Designing a minibinder against a bacterial DUF493 domain-containing protein

This site on a bacterial DUF493 domain-containing protein asks a binder to handle charged and greasy surfaces at once. Its strands and loops mix lysines and arginines with aliphatic and aromatic side chains, while its helices present both hydrophobic and polar groups. A binder has to cover the nonpolar patches without stripping water from charges that it cannot pair.

Target sequence: MGGLPQQSWWDRFQELLDDQNEWPAEYLFKFIAPSSEREALRAVFGHYPVTIRESRKGNYISLTARMEVQSSDEIIAIYKAAARVRGVIAL

Starting minibinder, 63 residues: QPPRVKYRVTARDKDGDIIDTFYRPLLEKYAPLSESQLLEVMSGQRYNASTYNGITIRVEKVQ

Predicted starting complex, target first:
Amino acid sequence: MGGLPQQSWWDRFQELLDDQNEWPAEYLFKFIAPSSEREALRAVFGHYPVTIRESRKGNYISLTARMEVQSSDEIIAIYKAAARVRGVIAL
Amino acid sequence: QPPRVKYRVTARDKDGDIIDTFYRPLLEKYAPLSESQLLEVMSGQRYNASTYNGITIRVEKVQ
Repeated sequence: MGGLPQQSWWDRFQELLDDQNEWPAEYLFKFIAPSSEREALRAVFGHYPVTIRESRKGNYISLTARMEVQSSDEIIAIYKAAARVRGVIAL
Repeated sequence: QPPRVKYRVTARDKDGDIIDTFYRPLLEKYAPLSESQLLEVMSGQRYNASTYNGITIRVEKVQ
């Protein structure tokens, strides 16, 4: 499993995104994080509207953002920023 | 061309309670990456039924 993906992995993902999309495009982001990380995860999206739902017992949140992104760079920047949030799982 | 196949993603906590469930298209027909490579990049988790920090992620093909 290891830590954060290496730069070559991000380059290949960017190629995929650019091959499959014409920009701007709508992209669906889904993340799960411990509830204690709600604000850290929310901050990744700045001013963009998001939906946050809490799990039944309140231990986790699920964040959903449907964003119009202008490039694959924006998508990758969001994944990299979210990866810094403790316990986050990208779906 | 839009994806034909959709995947139902369900995340559960360690007690088995659903945290979230939703549908995500797999992009394999538009890229060289395999289905599992795309899911791995996007989720950071193992595919099918895997557990990470007590959270179980299940991915199921639908349609």

Every structure and effect on binding described here is computed, so each is at best a reasonable guess and none is a measurement.

In the starting complex, binder D15 forms a salt bridge with target K57, and binder D17 with target R56 and K57. Along the binder's second strand, I19 rests on target I32, S55 and Y60, D20 pairs with target K30 and R53, and F22 lies against target K30 and L91. Further on, binder R24 hydrogen bonds to the target backbone and binder L27 meets target Q20. Each variant is compared with the parent, meaning the best design so far.

The first substitution is S36->E, in the binder's first helix, where the serine has no lasting contact with the target. Predicted binding is essentially unchanged. The glutamate finds no partner either, which probably explains the result, although binder F22 picks up a contact with target L28. The starting design remains the parent.

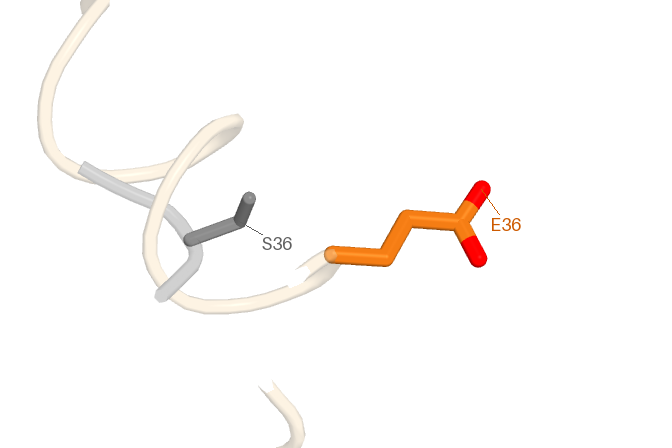
Binder S36->E, with the old side chain in gray overlaid on the new pose, the new one in orange, and no target residue near enough to appear in blue. Each close-up shows one of several predicted models, with close polar atoms joined by dashes; some don't hold up in repeat predictions, and the text doesn't count them.

Y47->F removes the hydroxyl from a binder loop tyrosine that does not consistently touch the target. This variant is predicted to bind about as well as the parent and is not kept. The phenylalanine also stays unengaged, while binder Y52 trades target I89 for G87. In this setting the hydroxyl seems to matter little.

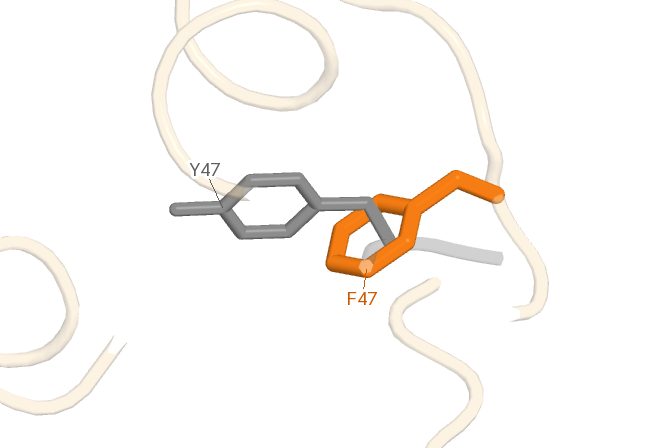
Binder Y47->F, with no target residue close enough to draw.

A31->K puts a long, positive side chain in place of a loop alanine that has no stable target contact. The variant is predicted to bind much better. The lysine makes no stable contact itself, but the pose shifts: binder K29 gains a salt bridge and Y30 a hydrogen bond with target D19, and binder E40 pairs with target R12. The effect is probably indirect, with the altered loop favoring a placement against the target's helical surface. This variant becomes the parent.

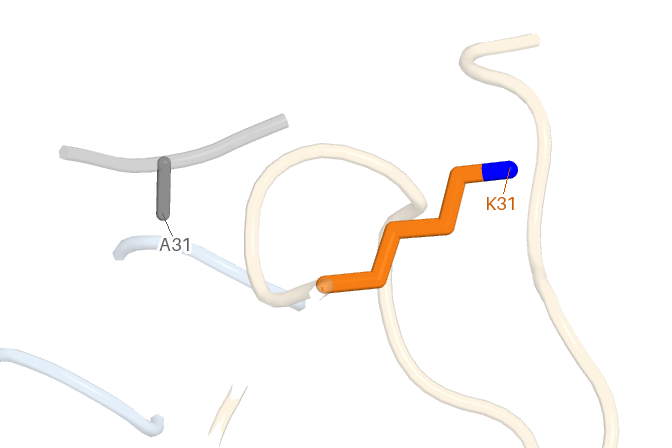
Binder A31->K, with the old binder overlaid on the new pose and no target residue in range.

Y47->F is now tried on the parent carrying K31, where the tyrosine still lacks a steady partner. This time it is predicted to impair binding severely. F47 makes no lasting contact, and the links from binder K29, Y30 and E40 to target D19 and R12 disappear. Local contacts do not explain why. A substitution that is neutral in one parent need not be neutral in another.

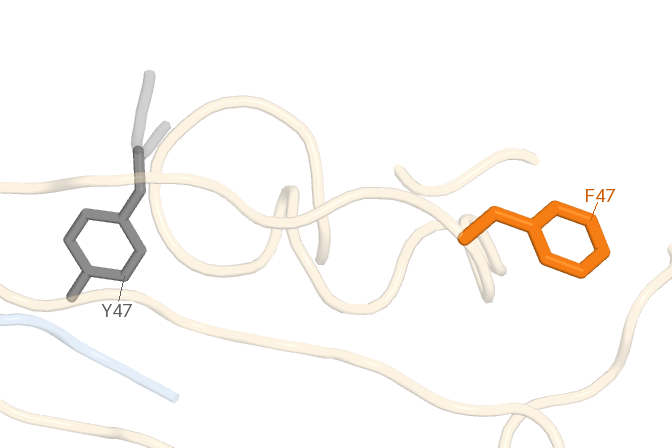
Binder Y47->F in the K31 background, overlaid on the new pose, with no target residue in range.

L26->H changes a residue of the second strand that only grazes target Q20. The variant is predicted to bind much worse. Histidine holds no target contact and the binder moves, bringing its L38 onto target W9 but breaking the bonds from its R4 to the target Q20 backbone and from its K29 and Y30 to target D19. Leucine may help support the binder's own structure here.

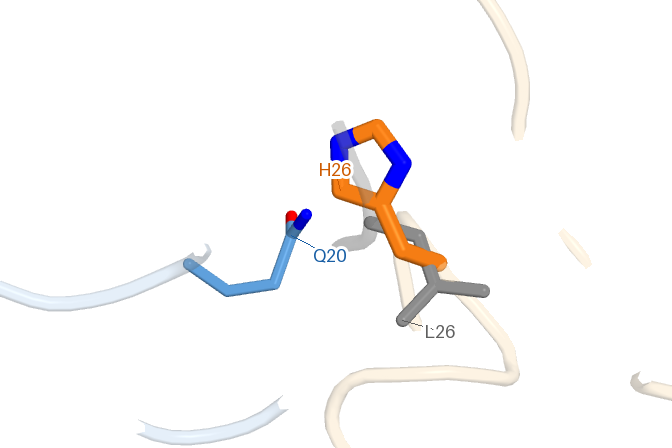
Binder L26->H beside target Q20.

I55->F enlarges a binder loop residue that sits against target Y60 and I89. Predicted binding falls sharply. Phenylalanine touches the same residues, but the pose changes, and binder R4 and L27 lose target Q20 while binder K29 loses its salt bridge. A plausible reading is that the ring fits only by displacing the binder, at a cost to other parts of the interface.

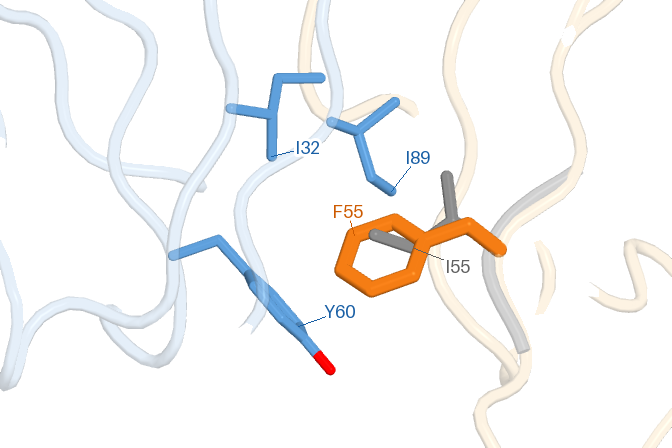
Binder I55->F with target I32, Y60 and I89.

Y23->V shortens a side chain of the second strand that brushes target L28. The substitution is predicted to impair binding. Valine has no steady contact, and in the shifted pose binder L38 meets target W9 while the polar links to target D19 and R12 are lost. Valine generally suits strands, so the loss may reflect a need for the tyrosine's bulk.

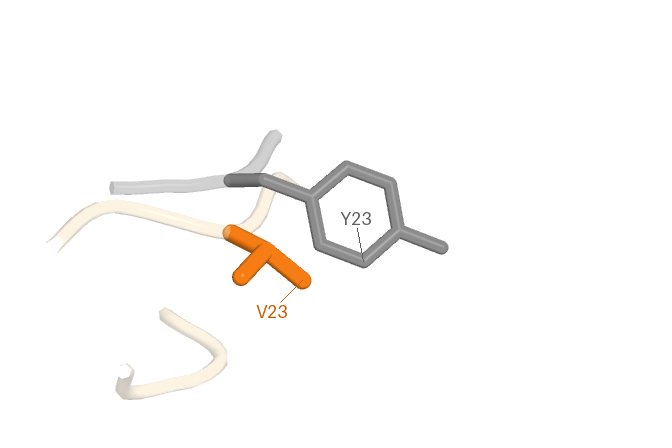
Binder Y23->V, with no target residue near enough to show.

Y30->E replaces a loop tyrosine that lies against target L16 and Q20 and hydrogen bonds to target D19. The variant is predicted to bind far worse. Glutamate keeps none of these contacts. Elsewhere, binder V9 reaches target L91 and binder S43 loses its bond to the target A90 backbone. A carboxylate is probably a poor substitute because it cannot cover leucine as a ring does and would repel the aspartate.

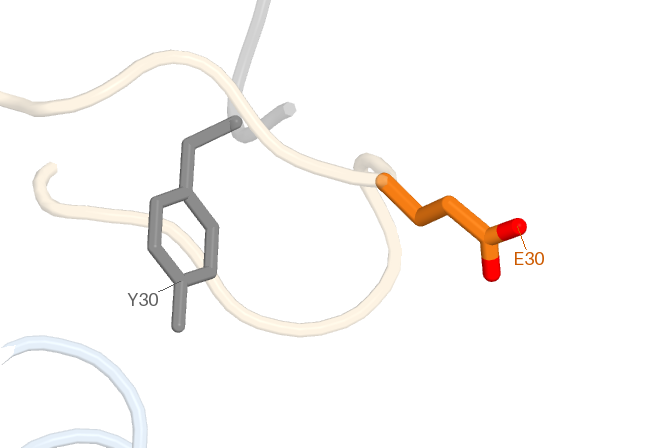
Binder Y30->E, with the old binder overlaid on the new pose and no target residue in range.

D13->L makes a binder loop position hydrophobic where the aspartate lightly touches target K57 and Y60. It is predicted to impair binding greatly. Leucine does settle on Y60, but the pose shifts. Binder D17 exchanges its salt bridge with target K57 for a bond to the target R56 backbone, binder I19 leaves target S55, and binder K29 separates from target D19. Negative charge beside this basic target loop appears to be worth more than added packing.

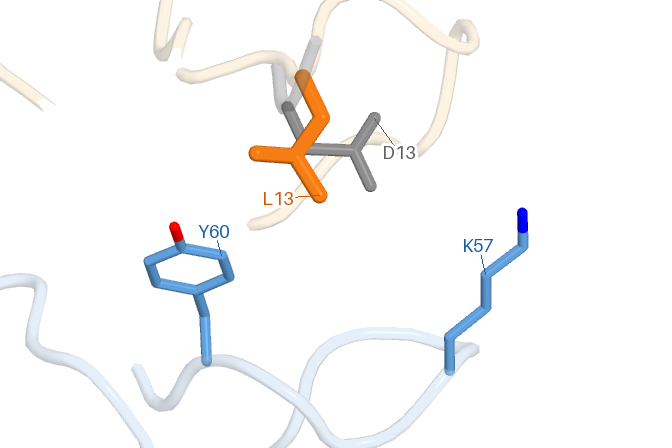
Binder D13->L with target K57 and Y60.

P32->N alters the loop residue next to binder K31, a proline with no persistent target contact. The variant is predicted to bind better. Asparagine has no such contact either, so the interface offers no direct explanation. Releasing the backbone restriction of proline may let the loop carrying K29 and Y30 sit more comfortably. The parent now carries A31->K/P32->N.

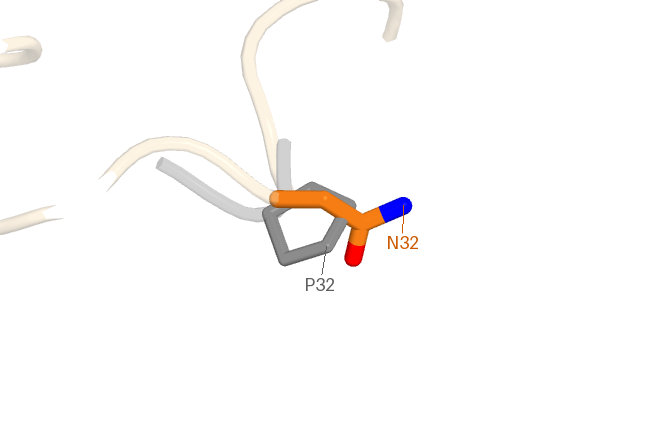
Binder P32->N, with no target residue close enough to draw.

G44->L adds a side chain to a loop glycine whose backbone hydrogen bonds to target W9. This variant is predicted to bind worse. Leucine contacts target L91, and binder A11, S43 and Y47 gain packing against target L91, F13 and A90, respectively. However, the W9 bond goes, binder S43 releases target A90, and binder I19 leaves target S55. The new packing apparently does not repay the loss of the backbone bonds that glycine allows.

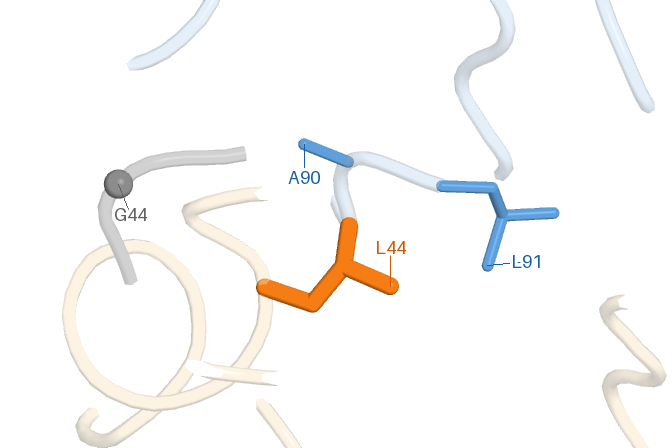
Binder G44->L, overlaid on the new pose, with target A90 and L91.

Y30->E returns on the parent carrying N32, where the tyrosine again covers target L16 and Q20 and bonds to target D19. Once more it is predicted to impair binding severely. Glutamate now manages a hydrogen bond to Q20, but binder R4 loses that residue's backbone, binder K29 loses D19, and binder D15 stops packing against target K57. Both backgrounds suggest that the ring and its hydroxyl supply something an acid cannot.

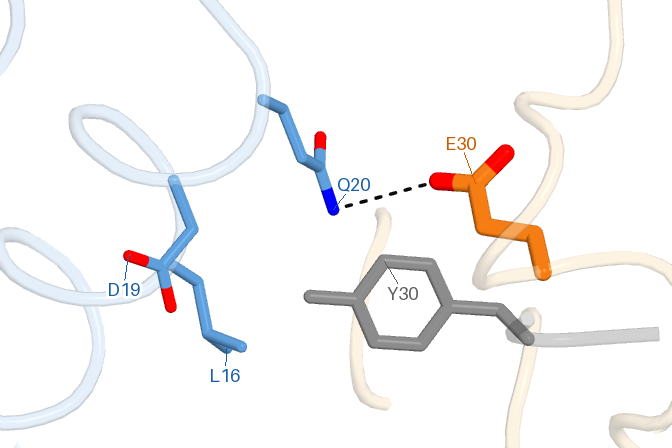
Binder Y30->E with target L16, D19 and Q20.

D20->Y replaces the strand aspartate that forms salt bridges with target K30 and R53 and a hydrogen bond with target S62. The variant is predicted to bind much worse. Tyrosine hydrogen bonds to target K30 and T64 and lies against K30, I32 and S62, while nearby packing rearranges. It is well surrounded but neutral, and the likely cost is leaving the target's basic cluster without its countercharge.

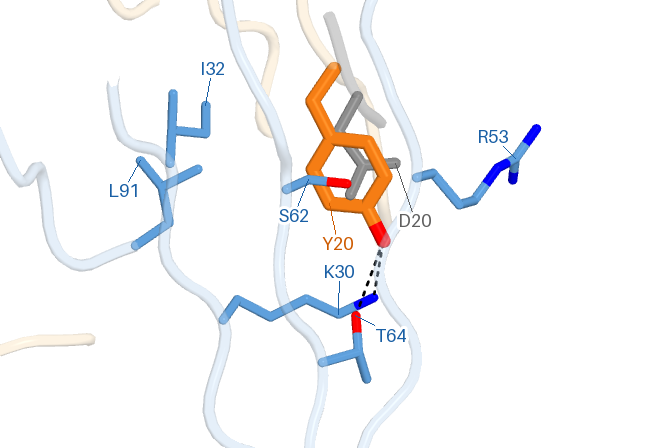
Binder D20->Y among target K30, I32, R53, S62, T64 and L91.

V41->L adds a methylene to a residue of the first helix that rests on target L16. Predicted binding is much worse. Leucine still touches L16, but binder S43 loses its hydrogen bond to the target A90 backbone. The longer side chain may nudge the end of the helix, though so small a change in contacts hardly accounts for the size of the effect.

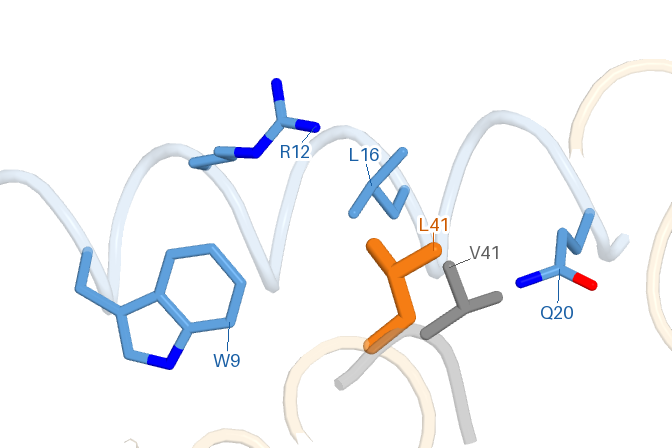
Binder V41->L with target W9, R12, L16 and Q20.

R24->Q shortens and neutralizes the strand arginine that lies along target L28 and hydrogen bonds to the backbones of target L28 and L91. The variant is predicted to bind far worse. Glutamine only skims L91. The binder shifts, gaining packing on target F13, Y27 and I89 but losing contacts with target Q20 and K57. Arginine's reach and its several hydrogen bond donors probably hold the strand in place.

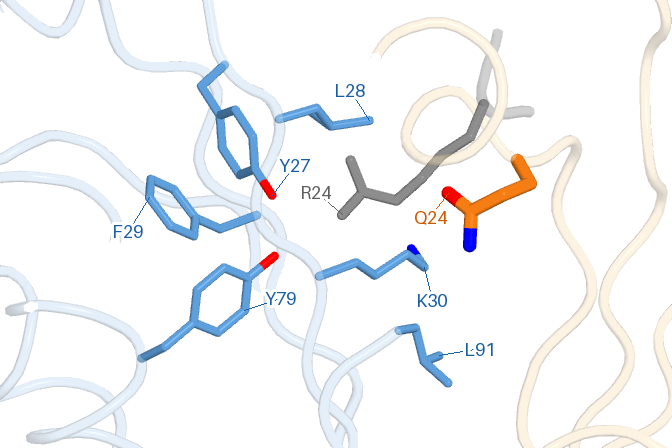
Binder R24->Q with target Y27, L28, F29, K30, Y79 and L91.

L27->K introduces a charge where a strand leucine leans on target Q20. Predicted binding stays about the same, and the parent is retained. Lysine preserves that packing and hydrogen bonds to the target D19 backbone, while its own backbone and binder R4 gain bonds to Q20. Its aliphatic stem seems to stand in for leucine, and the added bonds may merely replace bonds to water.

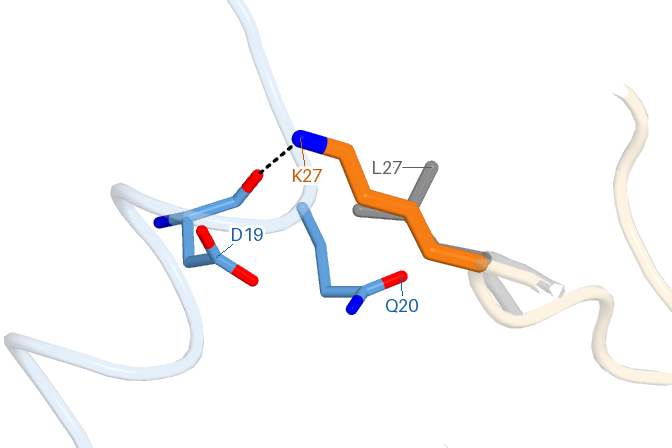
Binder L27->K with target D19 and Q20.

L26->F places an aromatic ring at the strand position that makes only glancing contact with target Q20. It is predicted to impair binding greatly. Phenylalanine touches Q20 just as lightly, and the contacts do not explain the loss. Since both histidine and phenylalanine fare badly, leucine's shape may matter more than hydrophobicity alone.

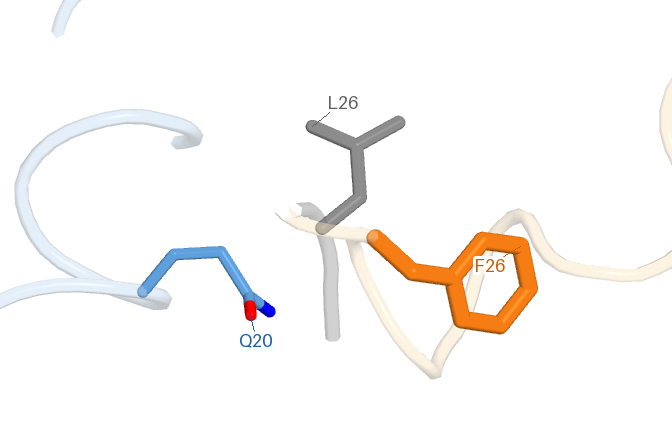
Binder L26->F beside target Q20.

R46->V replaces a loop arginine that lies against target W9, close to the like charge of target R12. The variant is predicted to bind about as well as the parent and is not carried forward. Valine keeps the W9 contact and removes the charge. Either the repulsion is weak, or relieving it is offset by giving up the longer side chain.

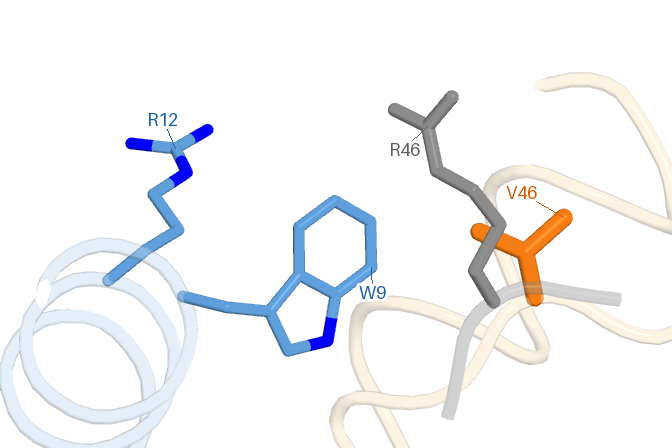
Binder R46->V with target W9 and R12.

Q45->R lengthens and charges a loop residue that touches target A90. This variant is predicted to bind worse. Arginine keeps the same contact, so the cause is not evident. One possibility is that its charge goes unpaired in largely nonpolar surroundings.

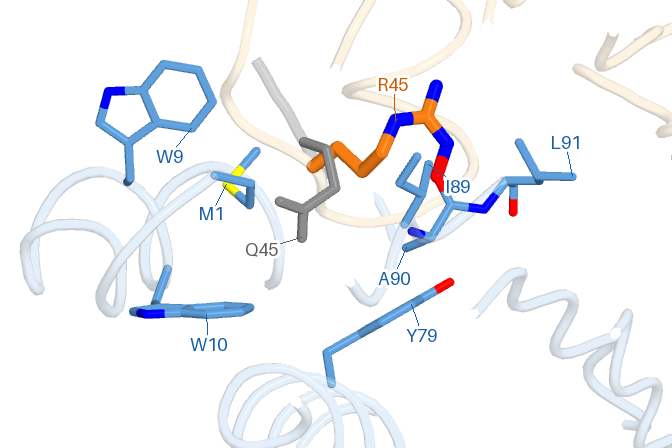
Binder Q45->R with target M1, W9, W10, Y79, I89, A90 and L91.

The best design overall carries A31->K/P32->N. It is predicted to bind much better than the starting design, and its interface is modelled with confidence.

Final sequence: QPPRVKYRVTARDKDGDIIDTFYRPLLEKYKNLSESQLLEVMSGQRYNASTYNGITIRVEKVQ

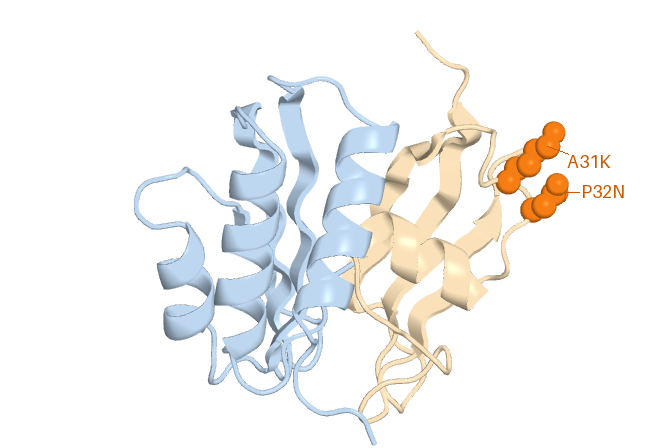
The final complex, with the target in pale blue, the binder in pale orange, and the side chains from A31->K/P32->N as orange spheres.

The predictions favor a binder that engages the target's strands and its helical surface together. The basic region calls for acids: binder D13, D15 and D17 by the target loop bearing R56 and K57, and binder D20 against target K30 and R53. Binder I19, F22, I55 and I57 supply hydrophobic cover across target L28, I32, Y60, I89 and L91, while a long donor at binder R24 reaches the target backbone.

On the helical side, the predictions favor tyrosine at binder position 30 against target L16, D19 and Q20, a compact valine at 41, and the complementary charges of binder K29 and E40 facing target D19 and R12. Glycine at binder position 44 is preferred to leucine, preserving its own bond to target W9 and that of binder S43 to target A90. Lysine at binder position 31 and asparagine at 32 help without steadily touching the target, while K27, V46 and, in the starting background, E36 are tolerated.

The predictions disfavor trading binder D13 or D20 for a bulky neutral residue, putting an acid at 30, shortening Y23 or R24, placing rings at 26 or 55, enlarging V41, adding arginine at 45, and removing the Y47 hydroxyl once K31 is present. New local contacts tend to be a poor bargain when they cost the salt bridges and backbone hydrogen bonds that appear to set the pose.